# Reading a nanobody interface with a Pseudomonas DUF4404 protein

The target is a DUF4404 family protein from Pseudomonas, possibly a single domain of it. Its site is mostly helical, mixing charged and hydrophobic side chains, and extends into a loop.

Target sequence: MPDREKLKQQADIVSKQLEEHPDLPLEKRQALEKLVADLNFQLQMEPGAQSPSIADDFNKAAIEFESSHPGLAGAFRNIVTTLGSMGI

Starting nanobody sequence: QGQLVESGGGLVQPGGSLRLSCADAGSTSSFAFMGWYRQAPGKERELVARIYSDGTTDYADFVKGRFTISRDNAKSTLYLQMNSLKPEDTAMYYCAKITRPSGSDWKAYWGQGTRVTVSA

Here is the predicted structure of the unmutated complex.
Amino acid sequence: MPDREKLKQQADIVSKQLEEHPDLPLEKRQALEKLVADLNFQLQMEPGAQSPSIADDFNKAAIEFESSHPGLAGAFRNIVTTLGSMGI
Amino acid sequence: QGQLVESGGGLVQPGGSLRLSCADAGSTSSFAFMGWYRQAPGKERELVARIYSDGTTDYADFVKGRFTISRDNAKSTLYLQMNSLKPEDTAMYYCAKITRPSGSDWKAYWGQGTRVTVSA
Repeated sequence: MPDREKLKQQADIVSKQLEEHPDLPLEKRQALEKLVADLNFQLQMEPGAQSPSIADDFNKAAIEFESSHPGLAGAFRNIVTTLGSMGI
Repeated sequence: QGQLVESGGGLVQPGGSLRLSCADAGSTSSFAFMGWYRQAPGKERELVARIYSDGTTDYADFVKGRFTISRDNAKSTLYLQMNSLKPEDTAMYYCAKITRPSGSDWKAYWGQGTRVTVSA
């Protein structure tokens, strides 16, 4: 599966998991939703959008949620891995 | 489906100001964010500024303090106030929007761009 298509599927998984976690504080949910929106925007655009920190942002999110929401943290790590394989 | 139309570009001297506008014609649909991107000749398109539907904003490091992004929701128009312009700001400036239509994929929309030239 091409990395861009795989990353798109992983972003969709995260979006669904965010909907399934009503226990997330509103500020945390909104921050994660913005991060997912940014990823999806870059996936669907021409090259040239700068996003030097997007992999780091997902990695920080994975670390933050590792204890409280391990499934969500795992989804974030999968995105980081796929971004790494794409040279990001 | 929205259509994005930029305006307000032009020729300006260093230190001058311009205000770019982006009309989001034909759409009142919700969006995740809108933004301004720029592309100088021979370079990749890069983020300048973006604004999320909740009003929070992001700026690229190179424009922080000089540019201000805003949106008039009633007019469905995105703005970029550009002050203290420098020759390195010379580029084609593009408006962009990202939405998630009900039940499916994210969609990104681009305008055709407006040219900004900063030269003595």

Numbering runs sequentially along each chain rather than by an antibody scheme. All structures and binding outcomes here are computed predictions, not measurements.

In the starting design, our first running best, binder F33, Y37, A96, I98, A108 and W110 surround target F41. The binder's CDR2 meets target K34 and D38, while CDR3 reaches toward target K8 and S15. Every replacement is made in the binder.

## R50H/K107R

Problem: Is the R50H/K107R candidate predicted to bind less well than the running best?

Solution: Yes, far less well. Binder R50 in CDR2 forms a salt bridge with target D38, while K107 in CDR3 only grazes target Q44. The candidate has no reliable pose. Histidine, shorter and mostly neutral, probably loses the bridge, but the two replacements cannot be judged separately.

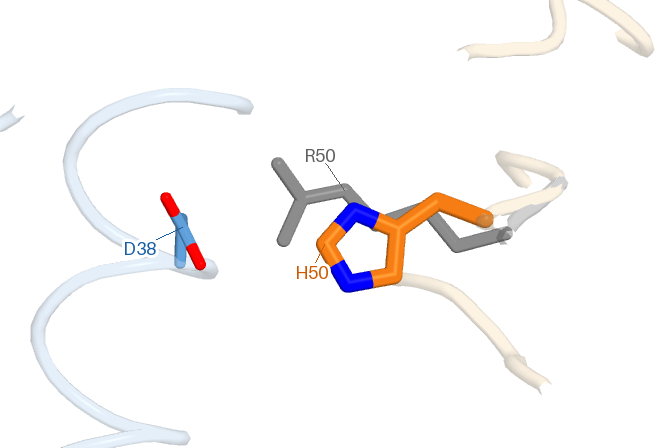
R50H laid onto the earlier pose near target D38, with the old side chain gray, the new one orange and the target blue. In every panel, a dashed line is a polar contact in that particular model; the description keeps to bonds found in a majority of the models.

## I98R

Problem: Does I98R reduce the binder's predicted affinity?

Solution: Yes, sharply. Binder I98 in CDR3 rests against target F41, and with arginine the complex cannot be placed confidently. A long, charged side chain probably suits this aromatic surface poorly.

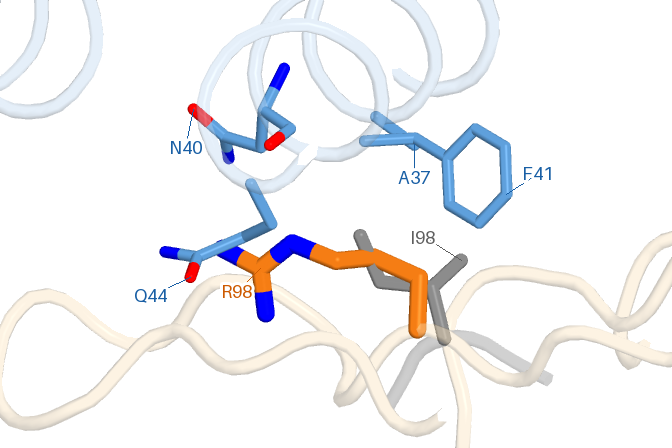
I98R with target A37, N40, F41 and Q44.

## I98G

Problem: What effect does I98G have on computed affinity?

Solution: Affinity decreases greatly. Glycine removes the side chain that meets target F41, and no dependable pose emerges. Lost packing and a more flexible CDR3 are both plausible causes.

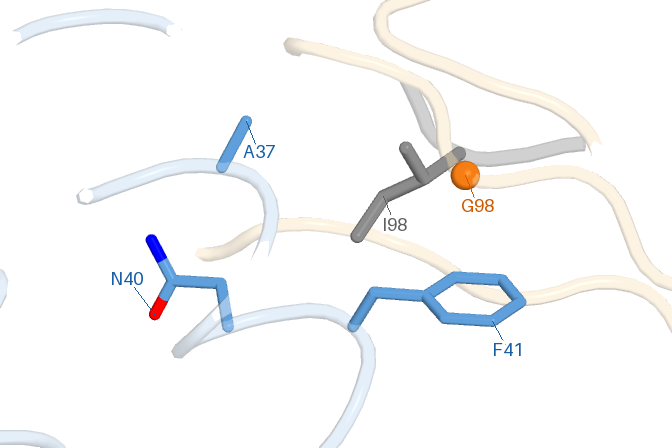
I98G with target A37, N40 and F41.

## D105Y

Problem: Can D105Y be regarded as beneficial for engaging the target?

Solution: No, it is predicted to be highly detrimental. Binder D105 in CDR3 forms a salt bridge with target K8, although it also lies near the like charge of target D12. The candidate's placement is uncertain. Tyrosine would remove attraction and repulsion alike, so the lost bridge or the added bulk may outweigh any relief.

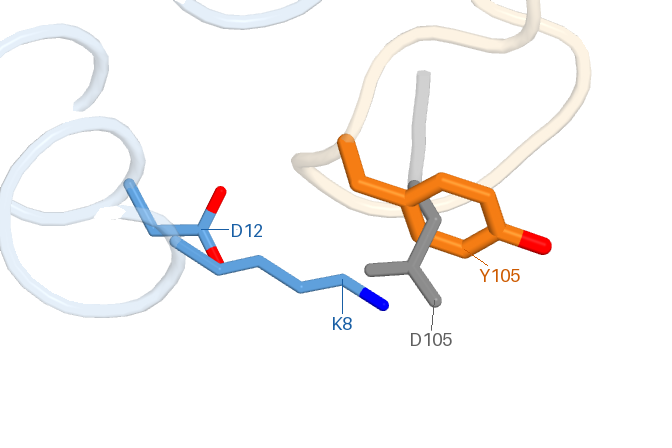
D105Y with target K8 and D12.

## I98W

Problem: Is the I98W candidate expected to bind more tightly than the running best?

Solution: No, expected binding is much weaker. Isoleucine's packing against target F41 gives way to an unresolved arrangement. Tryptophan is hydrophobic too, which suggests that size and shape also matter here.

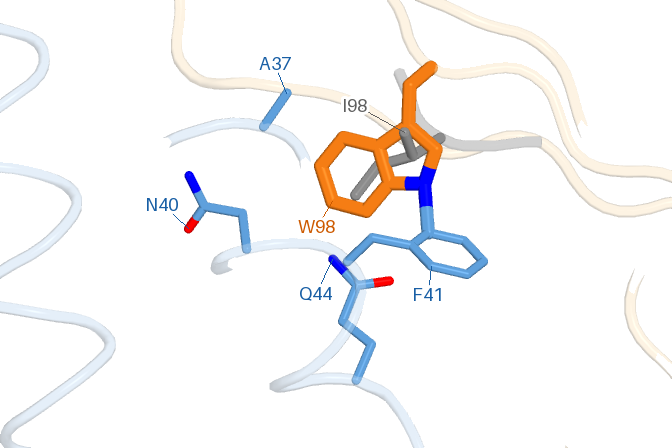
I98W with target A37, N40, F41 and Q44.

## K97W

Problem: Does the K97W candidate bind less well than the running best in the model?

Solution: Yes, less well. Binder K97 in CDR3 hardly reaches target F41, and the candidate yields no trustworthy pose. So marginal a contact does not explain the loss.

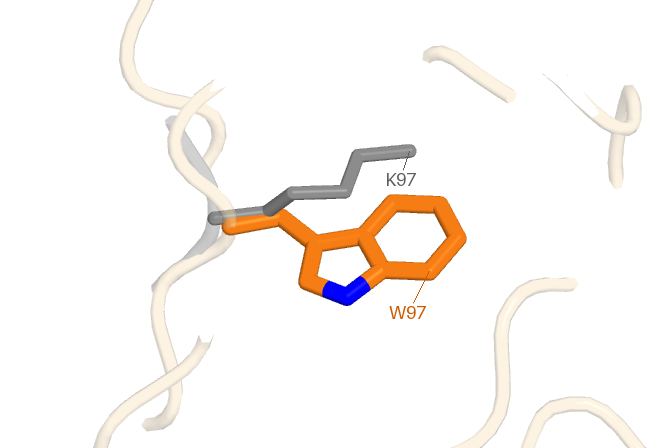
K97W, with no target residue close enough to draw.

## D54K/K97R

Problem: Does D54K/K97R reduce computed affinity?

Solution: Yes, greatly. Binder D54 in CDR2 forms a salt bridge with target K34, whereas binder K97 merely brushes target F41. The new contacts are uncertain. Reversing the charge at 54 could turn attraction into repulsion, although K97R may contribute too.

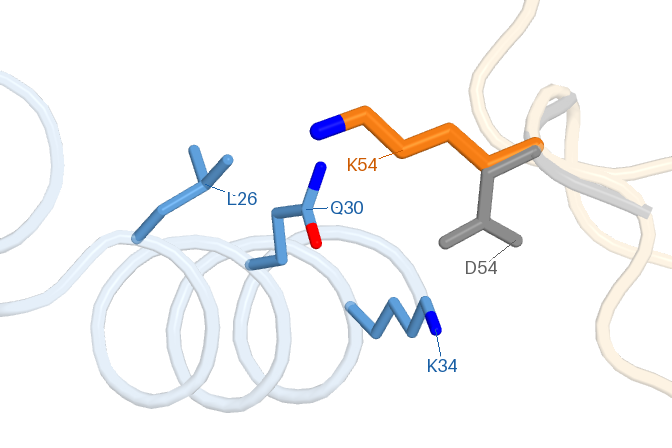
D54K laid onto the earlier pose, with target L26, Q30 and K34.

## W106F

Problem: How does W106F affect predicted affinity?

Solution: Affinity falls steeply. Binder W106 in CDR3 lies against target A37 and N40 and makes a backbone hydrogen bond to target Q44. With phenylalanine, no convincing pose is found. The smaller ring may cover too little of the helix to hold the loop in place.

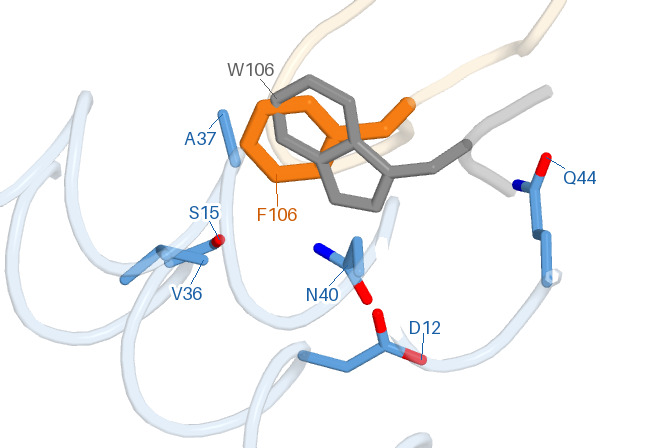
W106F with target D12, S15, V36, A37, N40 and Q44.

## I98D

Problem: Can I98D be considered helpful for engaging the target?

Solution: No, it is very harmful to modelled binding. Aspartate takes the place of a nonpolar partner of target F41, and the binding geometry becomes unclear. Burying a carboxylate against that ring probably means shedding water for little return.

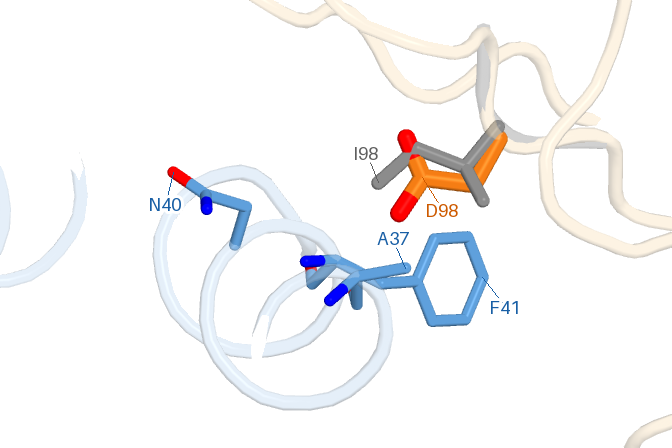
I98D laid onto the earlier pose, with target A37, N40 and F41.

## R50K

Problem: Is the R50K candidate predicted to bind more tightly than the running best, still the starting design?

Solution: Yes, more tightly. Lysine keeps arginine's salt bridge with target D38, and binder Y52 gains a hydrogen bond to the same aspartate. The smaller charged group may leave room for the tyrosine to approach. R50K is carried forward in the new running best.

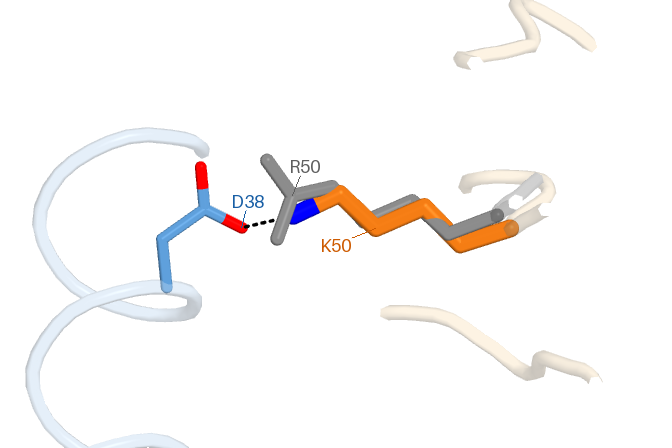
R50K with target D38.

## I98L/D105S

Problem: Is the I98L/D105S candidate expected to bind less well than the running best?

Solution: Yes, much less well. Binder I98 now contacts target N40 and F41, whereas leucine contacts target A37 and F41. Binder D105 only skims target K8 in this background, and serine makes no lasting contact. Altered branching at 98 or lost charge at 105 could matter, but these modest shifts do not clearly explain so large a drop.

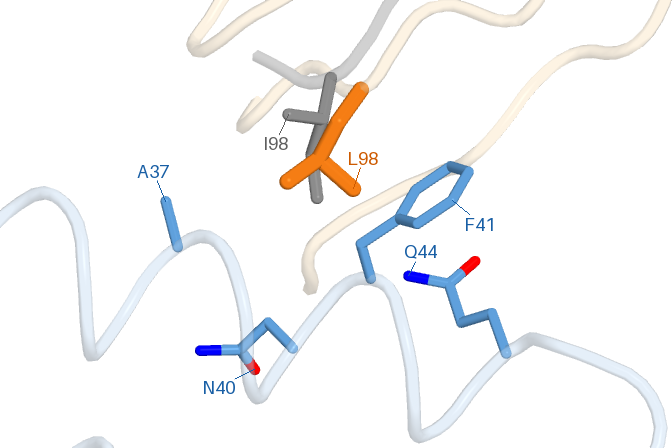
I98L with target A37, N40, F41 and Q44.

## K50N/R100Q

Problem: Does K50N/R100Q lower modelled affinity?

Solution: Yes, by a wide margin. Binder K50 pairs with target D38, while R100 in CDR3 now makes only glancing contact with target S15. The candidate cannot be positioned reliably. Losing the salt bridge is a likely cause, though both replacements remove positive charge and neither is tested alone.

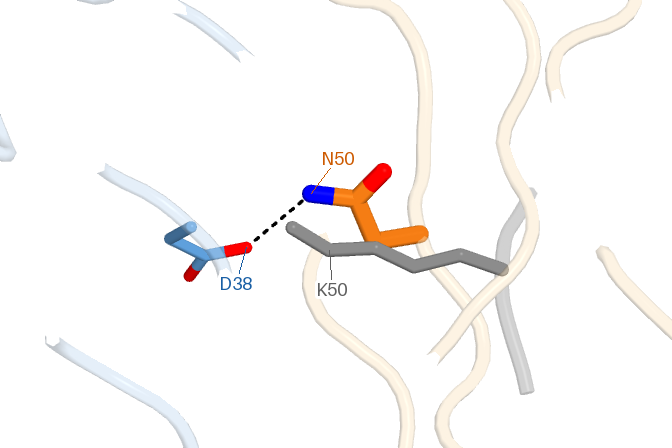
K50N with target D38.

## P101L

Problem: What does P101L do to predicted affinity?

Solution: Affinity increases. Neither proline nor leucine at this CDR3 position touches the target consistently, but binder S104 gains a backbone hydrogen bond to target K8. Releasing proline's backbone constraint may let the loop settle differently. P101L joins R50K in the running best.

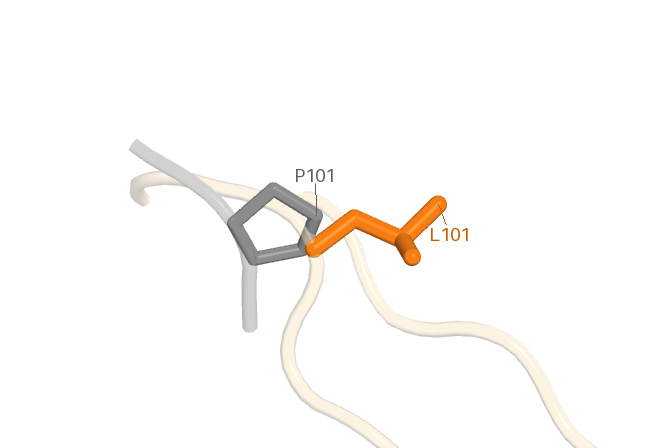
P101L, with no target residue near enough to show.

## G103I/S104T

Problem: Can G103I/S104T be regarded as beneficial for engaging the target?

Solution: Yes, it is predicted to be beneficial. In CDR3, G103 has no persistent contact, whereas isoleucine lies against target S15 and E19. Threonine at 104 keeps serine's backbone hydrogen bond to target K8 and its packing against target D12, and also reaches target K16. Elsewhere, binder I98 picks up target N40, and binder W106 adds target V36.

Both new side chains are beta-branched, so they may stiffen the loop while adding packing surface, though neither earns the credit alone. Both pass into the running best.

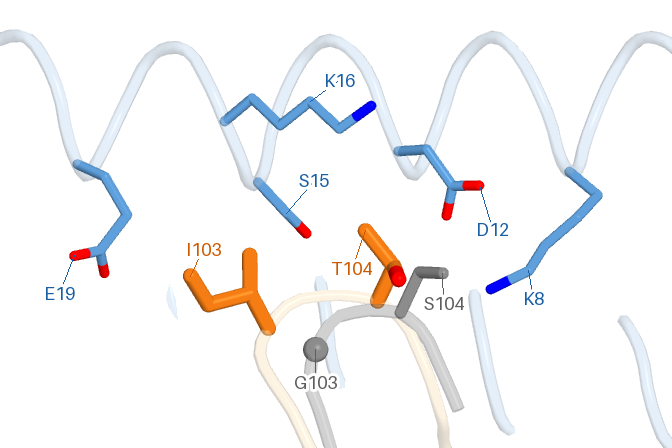
G103I/S104T with target K8, D12, S15, K16 and E19.

## K50R/I98F

Problem: Does the K50R/I98F candidate bind more tightly than the running best?

Solution: No, predicted binding is far weaker. Binder K50 bridges to target D38 and binder I98 fits against target N40 and F41, but the candidate has no well-defined pose. Arginine at 50 can form the bridge, though it ranks below lysine in the starting background. Phenylalanine may crowd position 98, as tryptophan might. Their shares of the loss remain unknown.

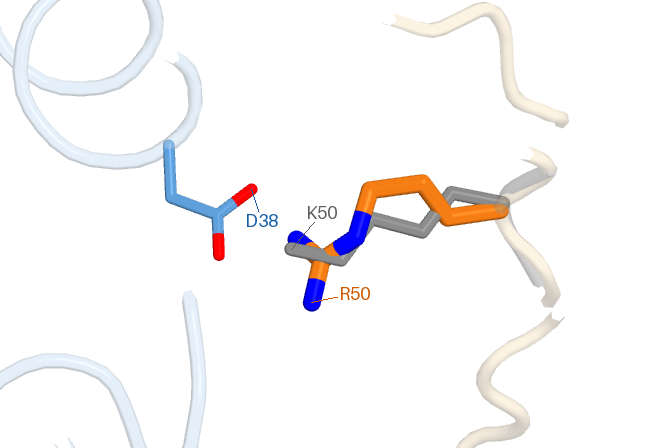
K50R laid onto the earlier pose, with target D38.

## Y52D

Problem: Is the Y52D candidate predicted to bind less well than the running best?

Solution: Yes, far less well. Binder Y52 in CDR2 rests on target K34 and D38 and hydrogen-bonds to the latter. With aspartate, the pose is in doubt. The replacement probably sacrifices the ring's packing while setting a negative charge beside target D38.

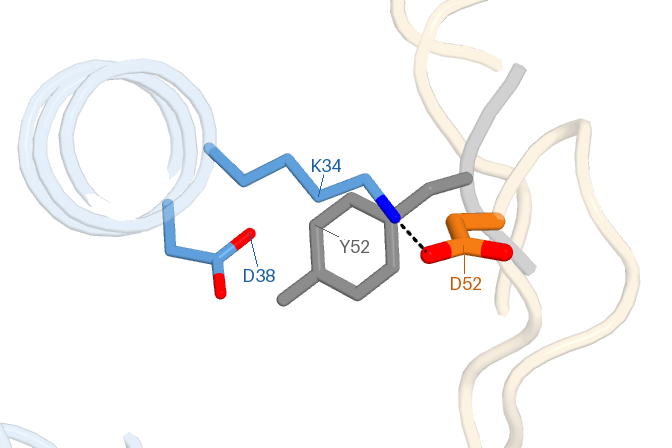
Y52D with target K34 and D38.

## R50K/P101L/G103I/S104T and what this target wants

The overall best carries R50K/P101L/G103I/S104T. It ranks far above the start in predicted binding, and its interface is modelled with confidence.

Final nanobody sequence: QGQLVESGGGLVQPGGSLRLSCADAGSTSSFAFMGWYRQAPGKERELVAKIYSDGTTDYADFVKGRFTISRDNAKSTLYLQMNSLKPEDTAMYYCAKITRLSITDWKAYWGQGTRVTVSA

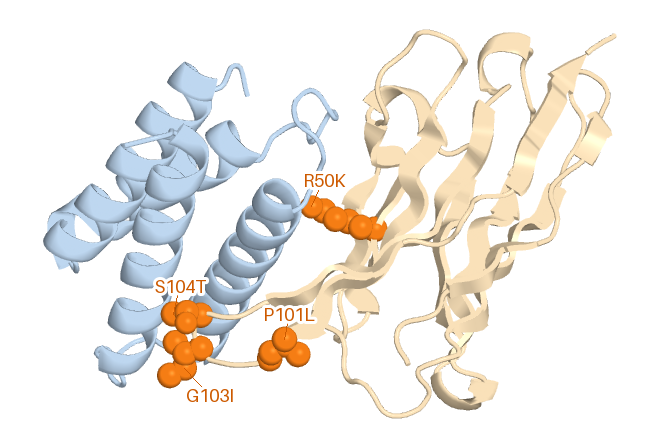
The whole final complex, with the target pale blue, the binder pale orange and the side chains of R50K/P101L/G103I/S104T as orange spheres.

The predictions favor a hydrophobic enclosure for target F41, built from binder F33, Y37, A96, I98, A108 and W110. Isoleucine is preferred at 98, where glycine, tryptophan and either charge each fare badly. Leucine and phenylalanine there also rank poorly, though they appear only alongside other replacements. At binder 106, the broad tryptophan ring is favored against target V36, A37 and N40.

In CDR2, the predictions favor complementary charges and hydrogen bonding: binder K50 and Y52 toward target D38, and binder D54 and T56 toward target K34. In CDR3, they favor leucine over proline at 101, and the branched pair I103 and T104 along the target helix that runs through K8 and E19.

They argue against neutralizing or reversing the CDR2 charges, placing an acid at binder 52, shrinking the ring at 106, and introducing tryptophan at 97 or tyrosine at 105.